Student: The target is the DUF218 domain-containing protein from Anseongella ginsenosidimutans.

Target sequence: MRFSSAIKLLAFLFLTSLCIQSAAQDKGNPHKTIMLILGSANKKTLEERVKLGLELYDSPVSFDYIIVSGGCGAHGSAICEASEMAALLKEGGVPPAKIYKEERSKSTVQNYCYSRALKKEDGTRLINPDDTLYVVSNHWHAIPVAARFTTYDSVHAFYYIKGGILPSETDKVDYTGIYNKGNLCP

Starting minibinder: MTEKEKQLENIIALARVLGIQITEFLAFLKKADPGDEGDRAQIREMAEDIEFTRKVLIEKIKKFLS

Predicted complex (target, then binder):
């Protein structure tokens, strides 16, 4: 809701103050900044993507969580992608408490579907409306996932791709609505 | 912006994504070891995403032209 006067703003701030305590208790946490690293059935590519994630983690951007997404056995590989990425992040200095694994995905659609459904032990979702999400992958892979989060989850989704340092504004194409949600999404 | 204009912009965006996916696929194919299981799996994954984007693009084009 938008306010156009000082009197309306003061009333809004008063009502918001009464609701801030309730909203913070009921709807969960302040907006989060989250990194989502997409795995690969190719170990070389997986390692490169974790390197990108570590570069972003060491940037001025502060991350509340890092989600690593990818299951075991995708595309004929024996790799357990999320577990491999989690191990590499820990080696790179990321606190284990910040790392969450999505271990079911075997496709790009499932990277979106299962990551959006992740929950903490208290049953609240890891990714919520108005959160900021950085999708770390190759360009071909990151766009579909970021586009879906933007379209269907009210998430401020960006991508951080191979060759990029931080989320880039050079790709000014609006990807909202270009992909369907997918048949496998809960 | 009109509904038709938005639909056309979505088609342009999907075509751009398909172009990115194909360009990166070609770059990967040039480096791929045909006997490496990881590289073979990546070819499969990238091809699946190309086919998915192509399919959505065609669906959007059909809707726009209907």
């Amino acid at each position: 809701m938008r306010f156009s006067s000082a009197i309306k703003l003061l009333a809004f701030l008063f009502l918001t103050s009464l609701c801030i305590q309730s909203a913070a208790q009921d709807k969960g946490n302040p907006h989060k900044t989250i990194m989502l690293i997409l795995g690969s059935a190719n170990k070389k590519t997986l390692e490169e993507r974790v390197k990108l994630g570590l570069e972003l983690y060491d940037s001025p951007v502060s991350f509340d969580y890092i989600i690593v997404s990818g299951g075991c056995g995708a595309h004929g590989s024996a790799i357990c992608e999320a577990s491999e990425m989690a191990a590499l992040l820990k080696e790179g200095g990321v606190p284990p408490a910040k790392i969450y694994k999505e271990e079911r995905s075997k496709s790009t659609v499932q990277n979106y579907c299962y990551s959006r459904a992740l929950k903490k032990e208290d049953g609240t979702r890891l990714i919520n409306p108005d959160d900021t999400l950085y999708v770390v992958s190759n360009h071909w892979h990151a766009i579909p996932v970021a586009a879906r989060f933007t379209t269907y989850d009210s998430v401020h989704a960006f991508y951080y791709i191979k060759g990029g340092i931080l989320p880039s504004e050079t790709d000014k194409v609006d990807y909202t609505g270009i992909y369907n949600k997918g048949n496998l999404c809960p | 912006m009109t509904e038709k204009e938005k639909q056309l912009e979505n088609i342009i965006a999907l075509a751009r994504v398909l172009g990115i996916q194909i360009t990166e696929f070609l770059a990967f194919l040039k480096k791929a070891d045909p006997g490496d299981e990881g590289d073979r799996a990546q070819i499969r994954e990238m091809a699946e995403d190309i086919e998915f984007t192509r399919k959505v693009l065609i669906e959007k084009i059909k809707k726009f032209l209907s």

All structures and binding outcomes here are computed, not measured. What does R44→H/T53→V do to the binder?

Tutor: Predicted affinity holds steady. Binder H44 still rests against target H75 but loses arginine's hydrogen bond to its backbone, and V53, lacking a hydroxyl, gives up the bond to target Y179. Neither bond seems essential, and the starting design stays.

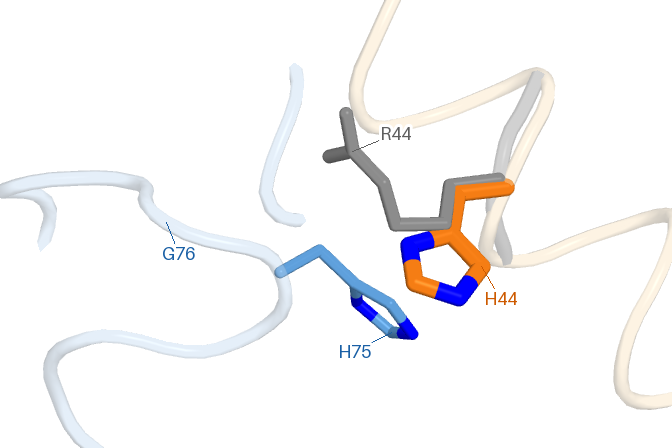
R44→H near target H75 and G76, with the old side chain gray, the new one orange and target residues blue. These views use one predicted model apiece and draw its polar contacts as dashes; the discussion ignores those that don't recur across predictions.

Student: What about N10→Y/E48→L?

Tutor: It ranks about the same, so neither change is kept. Binder N10 only grazes the target, while the larger tyrosine lies against target K172 and D174, to no evident benefit. Position 48 just brushes target H75 either way.

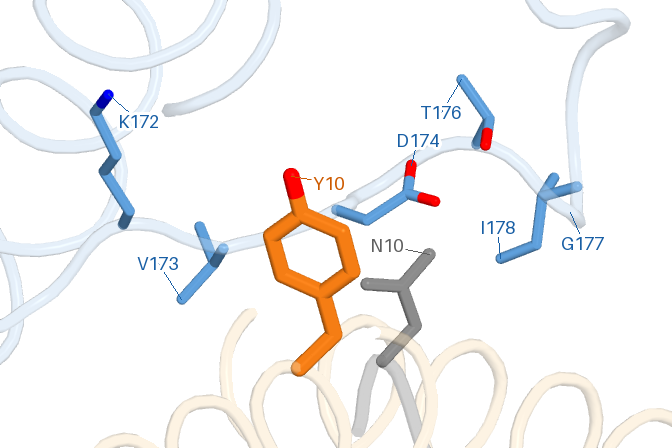
N10→Y beside target K172, D174 and their neighbors.

Student: And A13→F/D39→H?

Tutor: Computed binding goes down sharply, and the binder has no reliable placement. Its A13 sat close to target V173, Y175 and I178, where a phenyl ring may not fit. But D39 also had a hydrogen bond to target N42 and a salt bridge to K44, so either change could be responsible.

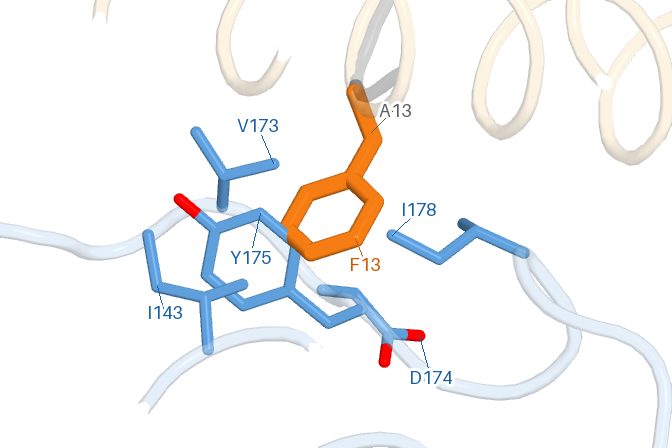
A13→F, laid onto the earlier design's pose, near target V173, Y175 and I178.

Student: How does K6→G/A13→V fare?

Tutor: The calculation has no preference, and the starting design stands. Binder K6 had only a faint contact with target T176 to lose. V13 settles against target V173, so a modest nonpolar side chain appears to fit there.

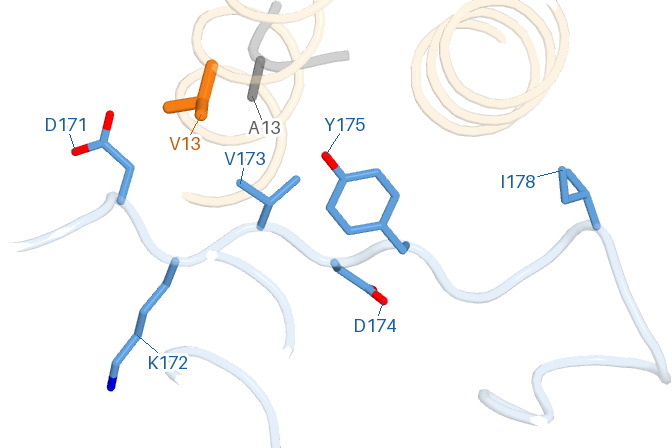
A13→V near target V173, D174 and Y175.

Student: What happens with R16→N/E24→V?

Tutor: Predicted affinity falls steeply, leaving no trustworthy pose. Binder R16 lay against target V173, while E24 touched target H139 and W140 and hydrogen-bonded to the W140 backbone. Valine's side chain cannot make that bond, a plausible cost, though the two changes aren't separated.

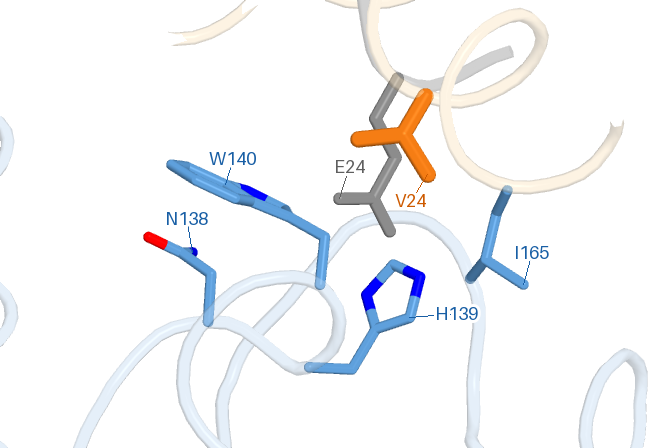
E24→V beside target H139 and W140.

Student: And F52→D/E59→Y?

Tutor: This ranks higher and becomes the best design so far. Binder F52 lay against target V109 and Y179; aspartate instead forms a salt bridge with target R148. Where E59 had no lasting contact, tyrosine covers target G177 and I178 and hydrogen-bonds to the G177 backbone. Elsewhere, binder G38 and E45 gain hydrogen bonds to target N42 and H141, while D39 loses its salt bridge. Either change may drive the gain, and both carry forward.

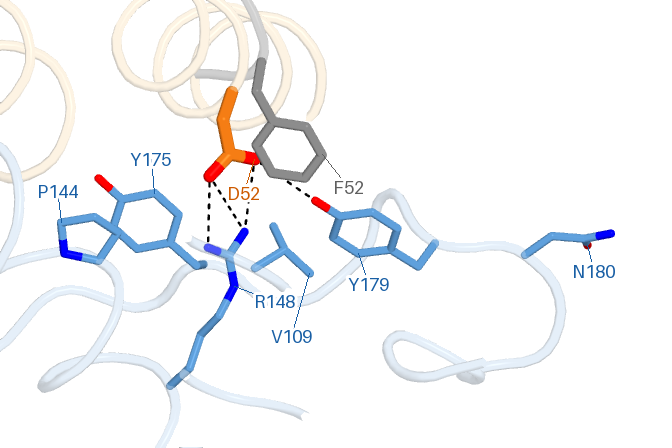
F52→D among target V109, R148 and Y179.

Student: What does L14→A/E45→R do on that background?

Tutor: It is disfavored by the calculation. Trimming binder L14 removes its packing against target V173 and Y175. R45 keeps contact with target W140 and H141 but leaves H75, and binder N10 and Q42 each lose a hydrogen bond. Lost nonpolar contact or the charge reversal could explain it.

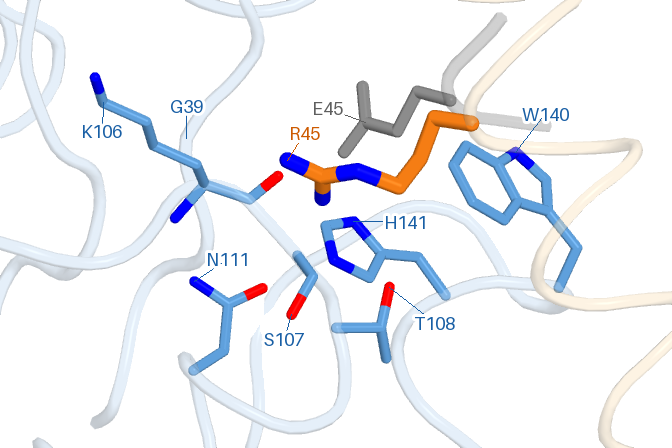
E45→R near target S107, W140 and H141.

Student: How about R16→E/K60→Y?

Tutor: Computed binding goes down. Binder K60 now forms a salt bridge with target D174 and hydrogen bonds with T176, whereas tyrosine only skims that loop. Binder N10 loses its hold on D174 too. Since R16 hardly touches the target here, losing the lysine is the likelier cause.

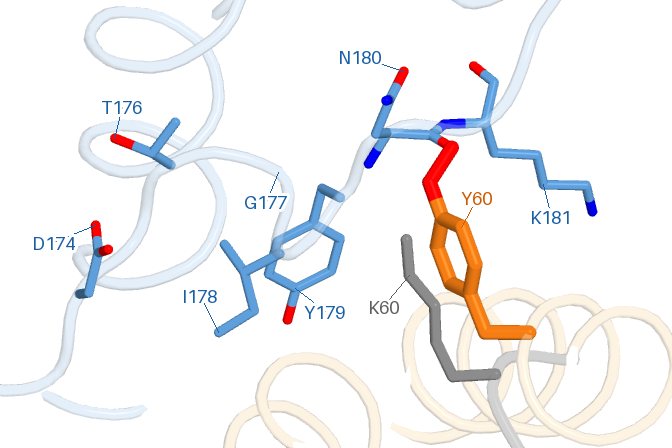
K60→Y beside target D174, T176 and G177.

Student: And D39→Y/Y59→F?

Tutor: The ranking barely moves, so the best design so far stays. Binder Y39 loses aspartate's hydrogen bond to target N42. F59 cannot bond to the target's G177 backbone but still covers G177 and I178, suggesting that the hydroxyl is dispensable.

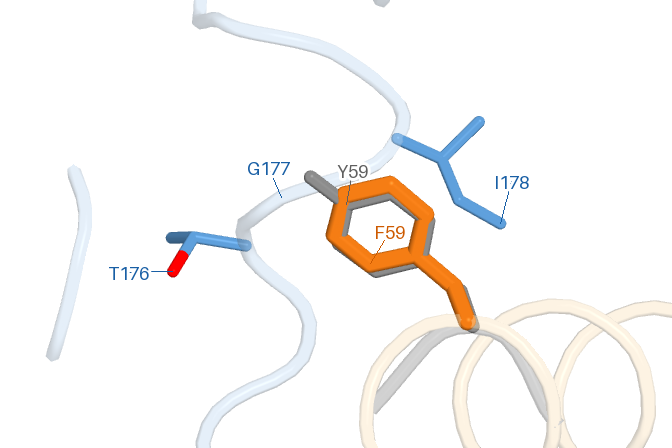
Y59→F next to target T176, G177 and I178.

Student: What comes of V17→A/D49→N?

Tutor: Predicted affinity rises, making this the best design so far, with both changes kept. Binder A17 still touches target I143 but no longer V173. N49, like the aspartate, hydrogen-bonds to target T108 and rests against W140. These contacts don't explain the gain; a smaller residue at 17 might let the helix seat more comfortably.

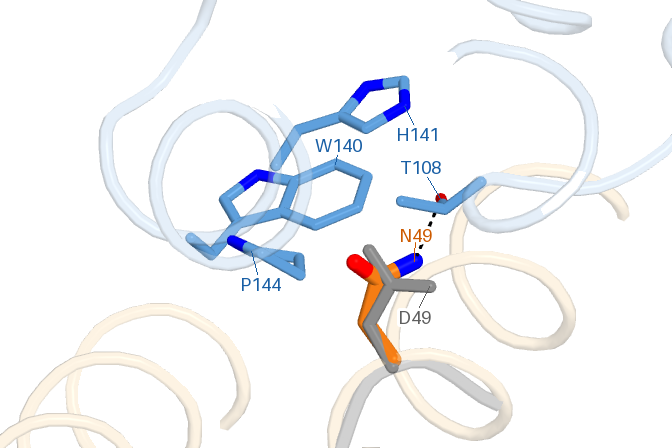
D49→N near target T108 and W140.

Student: What about R16→F/E48→I?

Tutor: That design ranks lower. Neither residue at binder position 16 makes a stable target contact. Binder E48, however, now hydrogen-bonds to target H75, which isoleucine cannot do, and that may account for the drop.

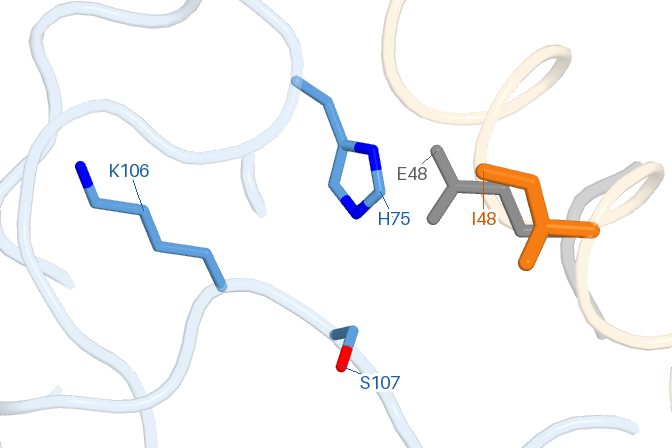
E48→I near target H75, K106 and S107.

Student: And Q21→N/K60→E?

Tutor: The calculation strongly disfavors it. One carbon shorter than glutamine, binder N21 still touches target W140 but no longer bonds to its backbone. E60 loses lysine's links to target D174 and T176 and brings a negative charge toward that aspartate. Both helices lose a polar anchor, so both changes may contribute.

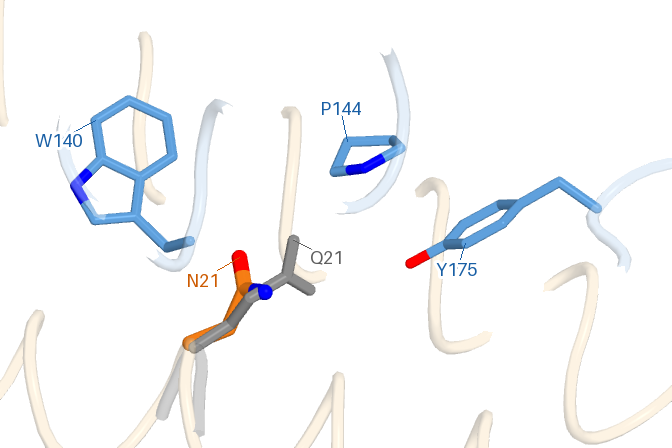
Q21→N beside target W140, P144 and Y175.

Student: How does Q42→E/D52→F come out?

Tutor: Predicted affinity falls. Binder E42 trades hydrogen bonds with target N42 and T45 for one with S40 and a salt bridge with R49. F52 packs against target V109, R148, Y175 and Y179 but gives up the salt bridge to R148, and binder Y59 loses its hydrogen bond. This fits a preference for aspartate at 52, without isolating it.

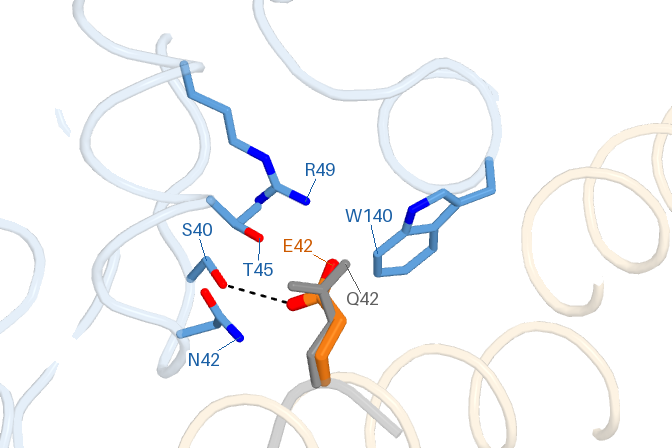
Q42→E among target S40, N42, T45 and R49.

Student: What does L14→I/E45→K give?

Tutor: Computed binding goes down a long way. Binder I14 touches target V173 in place of Y175. K45, like arginine before it, moves from target H75 toward S107, and binder Q42 again loses its bond to target N42. A positive charge at 45 looks unwelcome, though both such designs also alter L14.

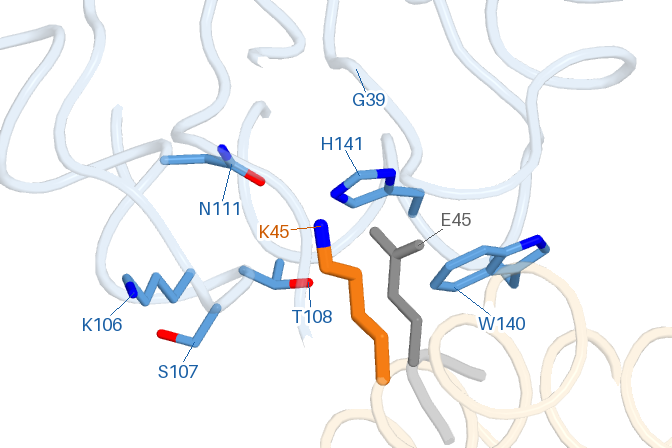
E45→K near target S107, W140 and H141.

Student: And N10→R/N49→F?

Tutor: It ranks lower. Binder R10 swaps a hydrogen bond to the target's D174 backbone for a salt bridge with that residue. F49 extends to target H141 and P144 but loses the hydrogen bond to T108. A bulky ring may be a poor neighbor for that hydroxyl, though R10 could share the blame.

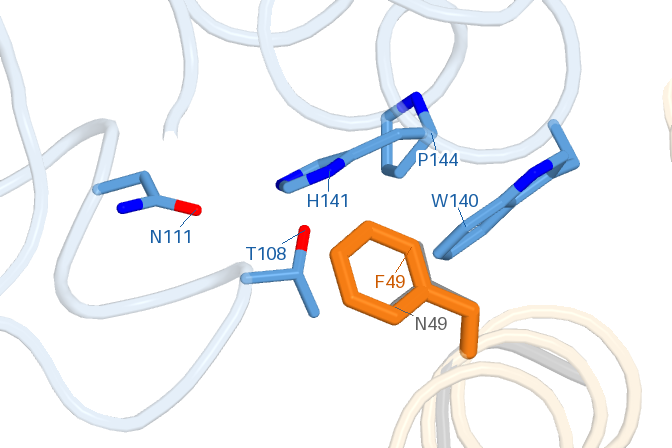
N49→F among target T108, W140, H141 and P144.

Student: What about E45→D/N49→D?

Tutor: Predicted affinity is essentially unchanged, and neither change is kept. Binder D45 retains contact with target H75 and W140 and adds a hydrogen bond to H75. D49 bonds to target T108 just as asparagine does. That hints that V17→A supplied the earlier gain, unless D45 is offsetting a loss at 49.

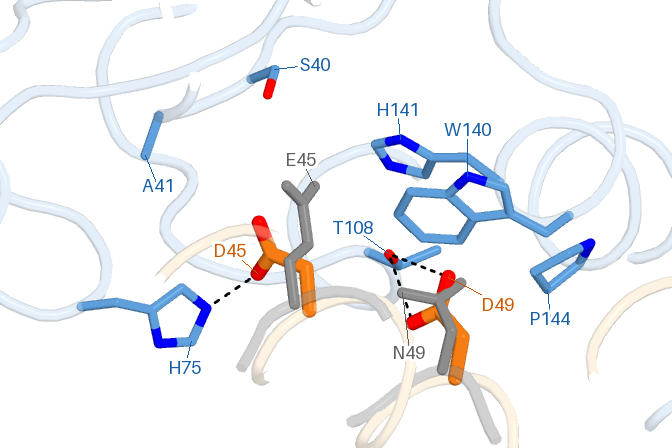
E45→D/N49→D around target H75, T108 and W140.

Student: Which design is best overall?

Tutor: The one carrying V17→A/D49→N/F52→D/E59→Y. It ranks far higher than the start, and its interface is predicted with confidence.

Its sequence: MTEKEKQLENIIALARALGIQITEFLAFLKKADPGDEGDRAQIREMAENIEDTRKVLIYKIKKFLS

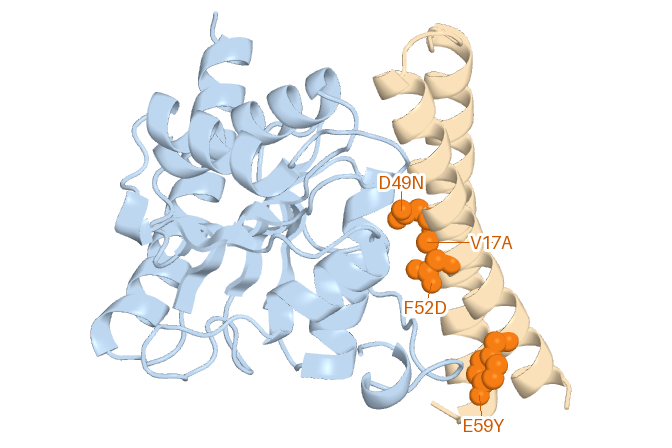
The whole final complex, with the target pale blue, the binder pale orange and side chains that differ from the start as orange spheres.

Student: So what does this target want from a binder?

Tutor: Changes come in pairs, so these preferences are inferences. Around target W140, the predictions favor binder Q21 and E24 reaching its backbone, an acidic residue at 45, and asparagine or aspartate at 49 bonding to target T108. Binder Q42 and E48 add hydrogen bonds to target N42 and H75, respectively.

Along the target's I143, V173 and Y175, they favor compact residues at binder positions 13 and 17, and leucine at 14. Farther along the second helix, they favor D52 opposite target R148, an aromatic ring at 59 over target G177 and I178, and K60 pairing with target D174.

The calculation disfavors designs with a large ring at binder position 13 or 49, a positive charge at 45, a shortened side chain at 21 or 24, or a replacement for K60. Every design replacing R16 also ranks lower, though its sparse contacts don't show why.